Mutations in a minibinder designed against a DUF7730 domain-containing protein

The target was a DUF7730 domain-containing protein from the OSLEUM clade.

Target sequence, possibly a single domain: MALLIEYPLASTRFLCDRPGPSAVLEDTMATQPIPMAPFLRIPPEIRVMIYKLLLKDHDSKILSIRTEDSLTYDRRKHEGRCRSQYRIMSDRFRARSIETTYHLAHNPGIFPSILGVNRMIHHEASHILYSAHTFDFELDVEAVIPFLSDLTPSARSSIKRINIVQRALPYIKDFDRCEWRNVCAFLSKNMELVQLGLGILGGKPATQWGAEDTYEESDFKLISGFEGMEWMRQVAEIKGLQNVDVKAHLQHCPPPCSNAMAFFVNFSASIEKGFAAFLRSQMLAPAF

Starting binder sequence: MEEEISEEDMEKLREAVETLDELAEEVYNKDDDDEFSEEEKEEKLERLQEAYDTIEEIFDKYRGKFDYDFYDAFMNGVSFTKLFILFRLLARR

The two are predicted to dock like this:
């Protein structure tokens, strides 16, 4: 069976009752008229200095993109608008339309309204905004494609650093599996990433239980071929990176009472070791 | 849940879980100096696949009847057991 991806493009996109982070960044650009002729007579080098002052967050280089749960979404406040949608195809389930709304989770110290003045300024300045920051989605993987699809191709290609988190060590349900596949394929085909930050959820028992084994890169190469571990191969298709930062997000758990749970604990202890080495071997650009 | 799994399907589910448990024990208790023959590996892989497929088929058949958190917890346990068995059979560790 072929698994088909249907992205929420123009034919399936609805008007949002509030813009997402990418739309907010670009929509706020239209709030102030700026005299075009005097500003454009400023030498380009000075204009770039102004863009850097306005578009780079001096405290943090991270822009956090989050979703709103549909249960917390108040439709009455946003009457007549719709949320971004896209479809996910599943191996075992019917295709779904997913409504999602993304937003910038913090109010960073940037002033993106200058990008809305005209096309010349947008062209000159947008890469400064998008290349200067890491776009952090954390567990909100469903926001990745909607956010990136709302960008112009030029702005999208300017994004160099993304952080995502995968809940991968426990069973991955068909819906989440298809979403992960779609995100990895999108990032591989449509982005010019330099860095990927990848968080993996796992478990760590009390310190009195000593994990005797950690797994090596060759073990993860083998594991990546197992049914149910396709997500490892999928993220590894994102090639040409200069850096892959793998972090274990370990939660406290009881000491394992079975061999399967001991395997889970040993796997978790190996995330920043053999698993990271495996991913780097697949994803980093060759040294020249 | 108001609708219950049939007695036949419940027994199939129980037998499939027992098969996974038996396989986990067999691969854990193997003597380090003894390797499974290729015939033994094929036999165990077939049992594993059949048991896992049975579990998935039953959950697909009754998927609207399970609480999501229960389904998630159960399938996590099954999936890690499958991964453990595969690792022990194929990685020889």
């Amino acid at each position: 069976m072929a698994l088909l991806i249907e992205y929420p493009l123009a034919s399936t996109r609805f008007l949002c009752d509030r813009p997402g982070p990418s739309a907010v960044l670009e929509d706020t650009m239209a709030t102030q008229p700026i005299p075009m002729a005097p500003f454009l007579r400023i030498p380009p080098e000075i204009r770039v200095m102004i863009y850097k002052l306005l578009l780079k967050d001096h405290d943090s280089k991270i822009l956090s993109i989050r979703t709103e749960d549909s249960l917390t979404y108040d439709r009455r406040k946003h009457e007549g608008r719709c949320r971004s949608q896209y479809r996910i195809m599943s191996d075992r389930f019917r295709a779904r339309s997913i409504e999602t709304t993304y937003h910038l989770a913090h109010n960073p110290g940037i002033f993106p309204s200058i990008l809305g003045v005209n096309r010349m300024i947008h062209h000159e300045a947008s890469h400064i905004l998008y290349s200067a920051h890491t776009f952090d989605f954390e567990l909100d993987v469903e926001a990745v494609i909607p956010f990136l699809s709302d960008l112009t191709p030029s702005a999208r290609s300017s994004i160099k650093r993304i952080n995502i988190v995968q809940r991968a060590l426990p069973y991955i349900k068909d819906f989440d599996r298809c979403e992960w596949r779609n995100v990895c394929a999108f990032l591989s085909k449509n982005m010019e990433l330099v860095q990927l930050g990848l968080g993996i959820l796992g478990g760590k028992p009390a310190t009195q239980w000593g994990a005797e084994d950690t797994y090596e890169e060759s073990d993860f190469k083998l594991i990546s071929g197992f049914e149910g571990m396709e997500w490892m191969r999928q993220v590894a298709e994102i090639k040409g990176l200069q850096n892959v930062d793998v972090k274990a997000h370990l939660q406290h758990c009881p000491p394992p009472c079975s061999n399967a749970m001991a395997f889970f604990v040993n796997f978790s202890a190996s995330i920043e070791k053999g698993f990271a080495a495996f991913l780097r071997s697949q994803m980093l650009a060759p040294a020249f | 849940m108001e609708e219950e799994i049939s007695e036949e399907d419940m027994e199939k589910l129980r037998e499939a879980v027992e098969t996974l448990d038996e396989l986990a024990e067999e691969v854990y208790n193997k003597d380090d100096d003894d390797e499974f023959s290729e015939e033994e590996k094929e036999e165990k892989l077939e049992r594993l696949q059949e048991a896992y497929d049975t579990i998935e088929e039953i959950f697909d058949k009754y998927r609207g009847k399970f609480d999501y958190d229960f389904y998630d917890a159960f399938m996590n346990g099954v999936s890690f057991t499958k991964l453990f068995i595969l690792f022990r059979l194929l990685a020889r560790r």

All structures and binding effects described here were predicted by computation, and none was measured experimentally.

1. The mutation Y52E, in helix 2 of the starting binder, was computed to be unfavorable. The tyrosine had made only glancing contact with target Y171, yet with glutamate in its place the binder could not be positioned reliably. So marginal a contact did not explain the result, although the ring may have supported the binder's own fold. The starting design remained the current lead.

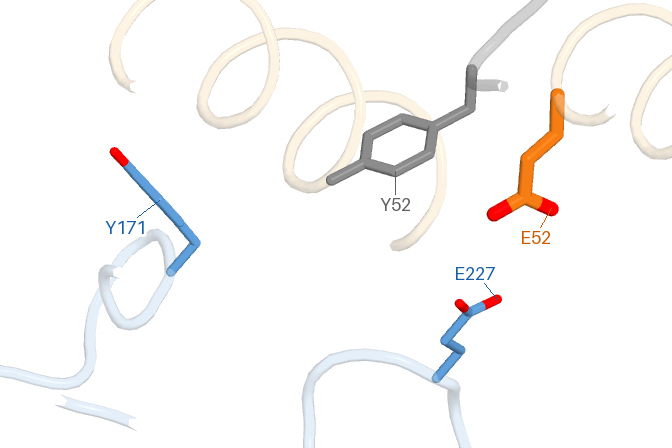
Binder mutation Y52E with target Y171 and E227, showing the old side chain in gray, the new one in orange and target residues in blue. The close-ups each come from a single predicted structure, whose polar contacts are dashed; the text goes by what most predictions agree on, which may be fewer bonds.

2. With R93H, at the binder's C terminus, the modelled interface deteriorated sharply. The arginine had rested against target D219 and formed a salt bridge with it, whereas the variant had no dependable binding geometry. Histidine is shorter and mostly uncharged at neutral pH, so it probably could not maintain the ion pair.

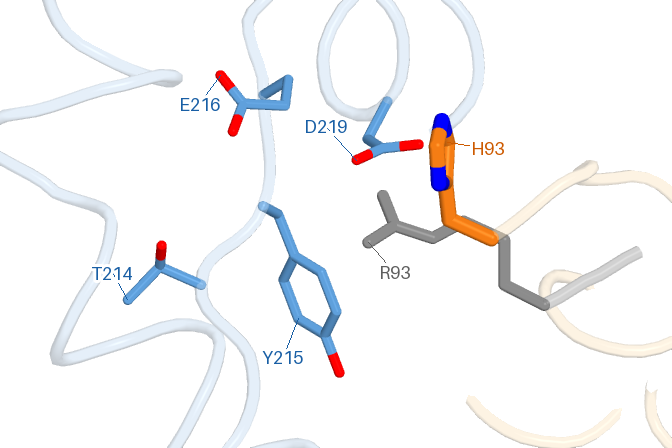
R93H superimposed on the earlier design's pose, with target T214, Y215, E216 and D219.

3. The predicted effect of N76K, in binder helix 3, was roughly neutral. The asparagine had lain against target P170 and Y171 and hydrogen-bonded to the Y171 backbone, while the lysine merely grazed Y171. The contacts did not reveal why this loss cost so little, and the mutation was not retained.

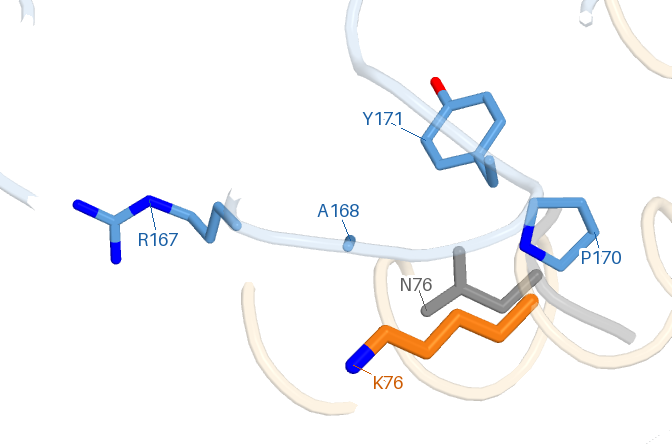
N76K shown with target R167, A168, P170 and Y171.

4. The variant carrying Y28F, in helix 1, was less likely to bind than the current lead, by the model. The tyrosine had contacted target N259, and no reliable complex was obtained with phenylalanine. Because the two side chains differ only by a hydroxyl, that group may have suited the polar surroundings of the target's amide, though no hydrogen bond between them had been identified.

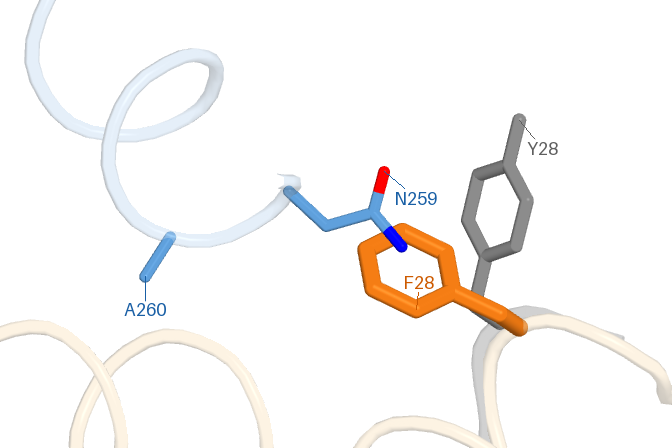
Y28F overlaid on the earlier design's pose, beside target N259 and A260.

5. R93M, at the end of the binder chain, had a strongly negative predicted effect. Methionine is long and flexible but cannot reproduce the arginine's salt bridge to target D219, and the variant's placement was uncertain. This suggested that reach without positive charge was insufficient here.

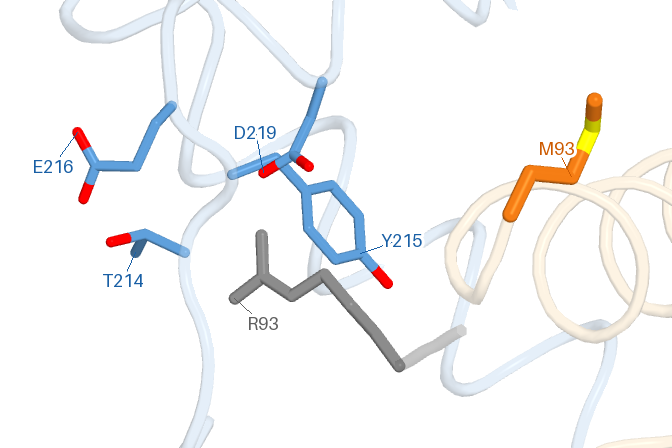
R93M placed on the earlier design's pose, with target T214, Y215, E216 and D219.

6. R93L, at the same position, was computed to be highly unfavorable. A branched hydrocarbon replaced the cationic partner of target D219, and no convincing arrangement of the complex emerged. Histidine, methionine and leucine differ in shape but all lack a stable positive charge, which was the simplest explanation for their shared outcome.

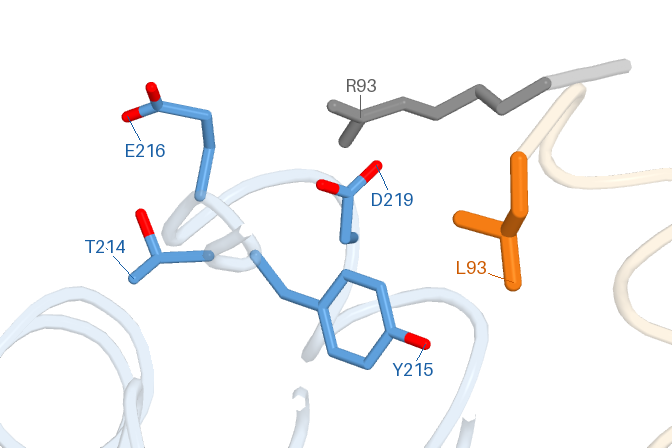
R93L shown with target T214, Y215, E216 and D219.

7. With Y68E, in helix 3, the modelled interface improved. The tyrosine had leaned against K173 in a target loop, and the glutamate formed a salt bridge with that lysine instead. A carboxylate probably complemented this positively charged site better than an aromatic ring did. The variant became the current lead, and Y68E was carried forward.

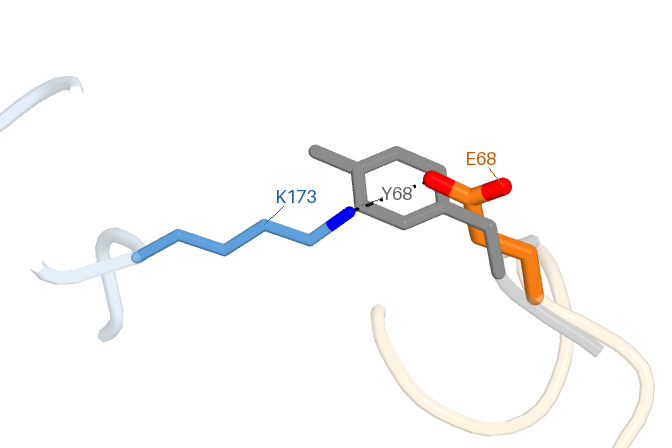
Y68E shown with target K173.

8. F87L, in helix 3, made the design much less likely to bind, by the model. In the current lead, the phenylalanine sat among target Y215, D219, I223, F226 and F263, a largely hydrophobic and aromatic cluster. The leucine variant could not be placed with confidence. Leucine is also hydrophobic, so the size and flat face of the ring appeared to matter.

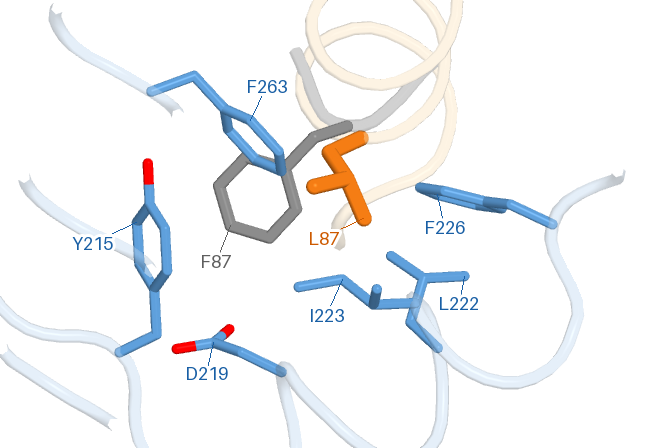
F87L superimposed on the earlier design's pose, among target Y215, D219, L222, I223, F226 and F263.

9. For F84E, one turn earlier in helix 3, the predicted effect was strongly negative. The phenylalanine had lain against N259 and F263 on a target helix, and its replacement left the binding geometry unresolved. Glutamate probably both removed aromatic packing and brought a charge to a surface where it would be poorly solvated.

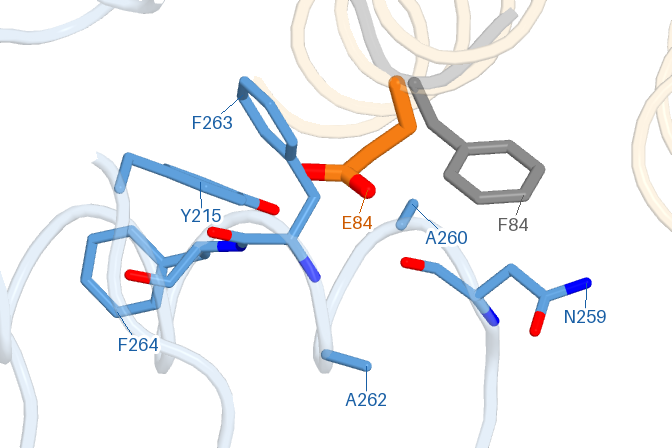
F84E overlaid on the earlier design's pose, with target Y215, N259, A260, A262, F263 and F264.

10. The modelled interface deteriorated markedly with Y52R, in helix 2. The tyrosine had only brushed target Y171, and the arginine variant gave no trustworthy complex, so direct contacts again offered little explanation. Since side chains of either charge had fared poorly, loss of the tyrosine itself was a more plausible cause than the sign of the charge.

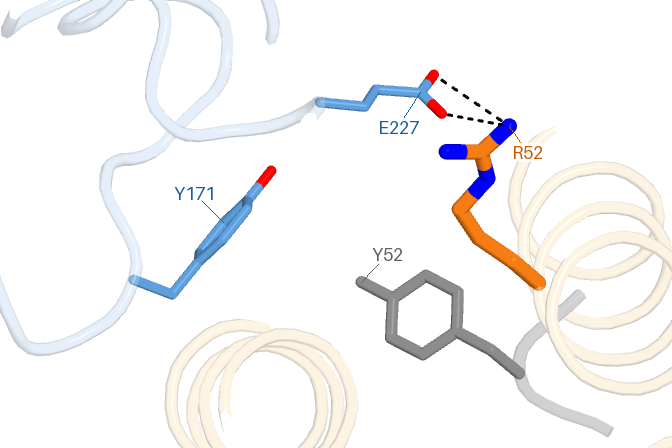
Y52R shown with target Y171 and E227.

11. K82F, in helix 3, was computed to be very unfavorable. The lysine had formed a salt bridge with E227 in a target loop, and the variant had no well-defined position on the target. A phenyl ring offers nothing comparable to a carboxylate, so the lost charge pairing was a likely cause. The current lead still carried Y68E alone.

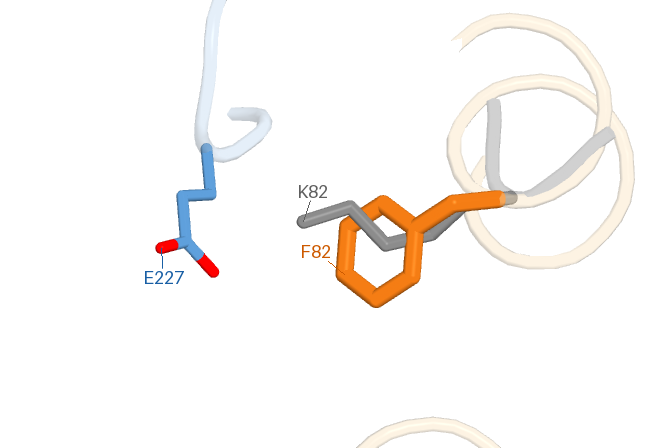
K82F placed on the earlier design's pose, beside target E227.

12. The predicted effect of Y71F, in helix 3, was positive. The tyrosine had touched and hydrogen-bonded to target Y171, whereas the phenylalanine kept no persistent contact with the target. Elsewhere, binder R63 gained a hydrogen bond to target Y171, and binder F80 came against target F263. The benefit therefore seemed indirect, perhaps because removing the hydroxyl freed Y171 for another partner and let the helix settle differently. Y68E/Y71F became the current lead.

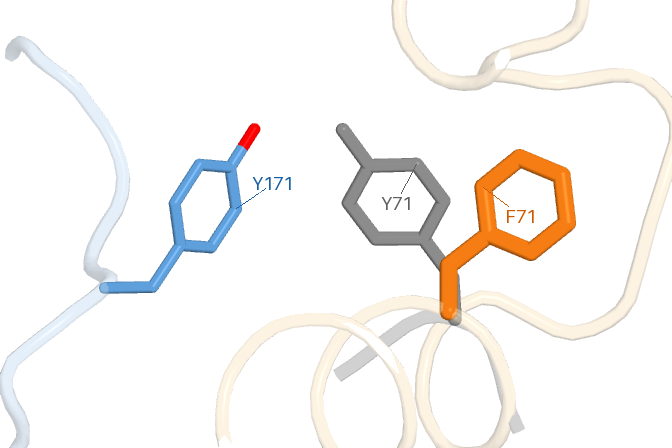
Y71F shown with target Y171.

13. With A91R, in the binder's C-terminal loop, the design was far less likely to bind, by the model. The alanine had scarcely reached target L222, and the arginine formed a new salt bridge with target D219. However, binder N76 lost contact with target L169, binder F80 parted from target F263, and binder R93 lost a hydrogen bond to the backbone of target T214. The added arginine may have competed with R93 around D219 and shifted the binder, at a cost that outweighed the new ion pair.

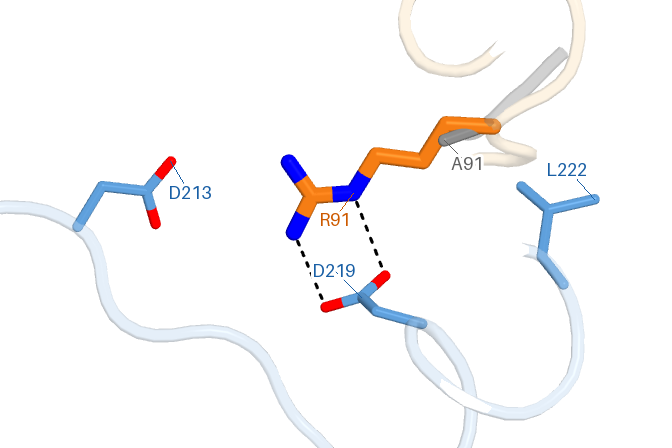
A91R shown with target D213, D219 and L222.

14. F80W, in helix 3, was computed to be favorable. The tryptophan preserved the phenylalanine's contacts with target P170, F263 and F264 and extended to F267. Binder L90 also gained contact with target F226. The larger indole ring probably filled this phenylalanine-rich patch more completely while keeping its aromatic character. Y68E/Y71F/F80W became the current lead.

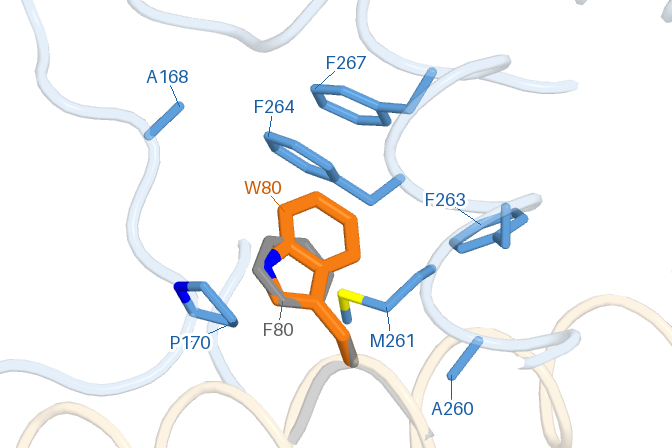
F80W among target A168, P170, A260, M261, F263, F264 and F267.

15. K82R, in helix 3, left the modelled interface about as favorable as before. Arginine maintained the lysine's salt bridge to target E227, and it also lay against that residue and hydrogen-bonded to its backbone. These additions brought no clear gain, so lysine was kept. Together with K82F, the result suggested that positive charge mattered more than which basic residue supplied it.

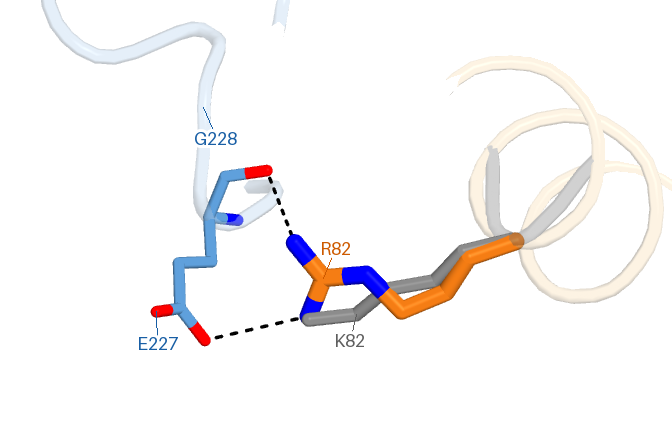
K82R shown with target E227 and G228.

16. F87D, in helix 3, had a large negative predicted effect. In the current lead, the ring was nestled against target Y215, D219, I223 and F263, whereas the aspartate variant yielded no credible placement. A short carboxylate would leave most of that nonpolar surface uncovered and might also repel D219. As with leucine, the outcome pointed to a need for aromatic bulk.

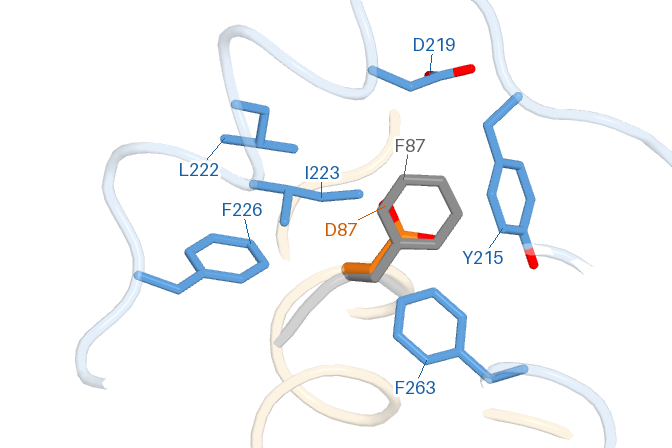
F87D superimposed on the earlier design's pose, among target Y215, D219, L222, I223, F226 and F263.

17. The variant with N76I, in helix 3, was about as likely to bind as the current lead, by the model. Isoleucine kept the contact with target L169 but lost the asparagine's packing and backbone hydrogen bond with target Y171. Binder W80 meanwhile gained contact with target M229, which may have compensated. Since lysine had also been tolerated, the hydrogen bond appeared dispensable. The mutation was not carried forward.

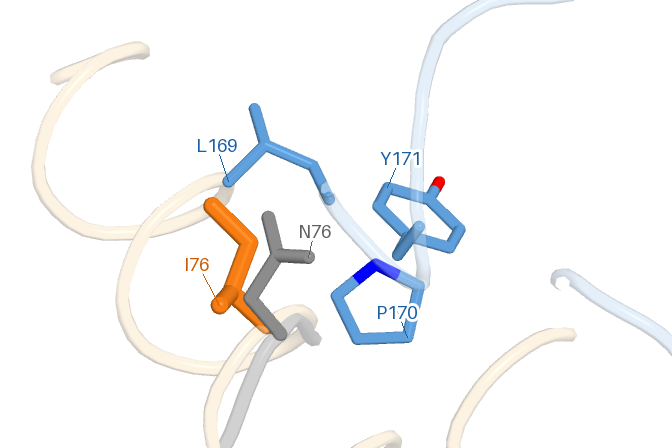
N76I shown with target L169, P170 and Y171.

The best design overall was Y68E/Y71F/F80W. Its interface was modelled with confidence, and it was predicted to be far more likely to bind than the starting design.

Final binder sequence: MEEEISEEDMEKLREAVETLDELAEEVYNKDDDDEFSEEEKEEKLERLQEAYDTIEEIFDKYRGKFDEDFFDAFMNGVSWTKLFILFRLLARR

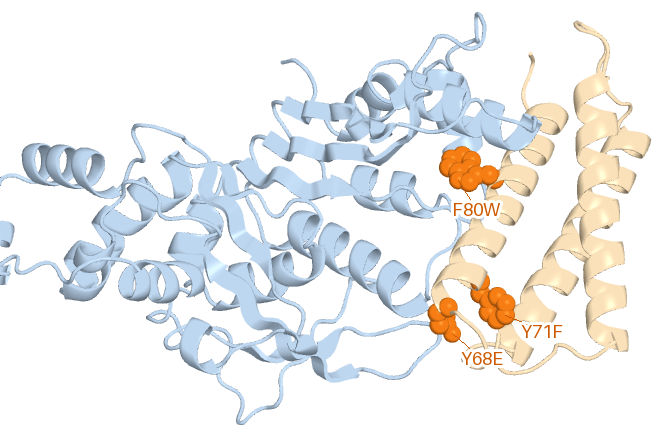
The whole final complex, with the target in pale blue, the binder in pale orange and the side chains changed by Y68E/Y71F/F80W as orange spheres.

The predictions favored a binder that presented large aromatic side chains along helix 3 to the target's hydrophobic surface. Tryptophan was preferred to phenylalanine at binder position 80, where it met target P170, F263, F264 and F267. Binder F84 lay against target N259, A260 and F263, and binder F87 against target Y215, D219, I223 and F263. Acidic replacements at 84 and 87 were strongly disfavored, as was even leucine at 87. Binder L83, L86 and L90 extended this face over target F226, although they were not varied.

Around this core, the predictions favored complementary charges: arginine at binder position 93 for target D213 and D219, and lysine or arginine at 82 for target E227. Near target K173, glutamate was preferred to tyrosine at binder position 68, although in the final model the salt bridge to that lysine came from binder D72. Phenylalanine was preferred to tyrosine at binder position 71, apparently for indirect reasons, and position 76 tolerated asparagine, lysine or isoleucine. The predictions argued against removing the binder's positive charge at 82 or 93, adding arginine at 91, or replacing the tyrosines at 28 and 52, despite their modest contact with the target.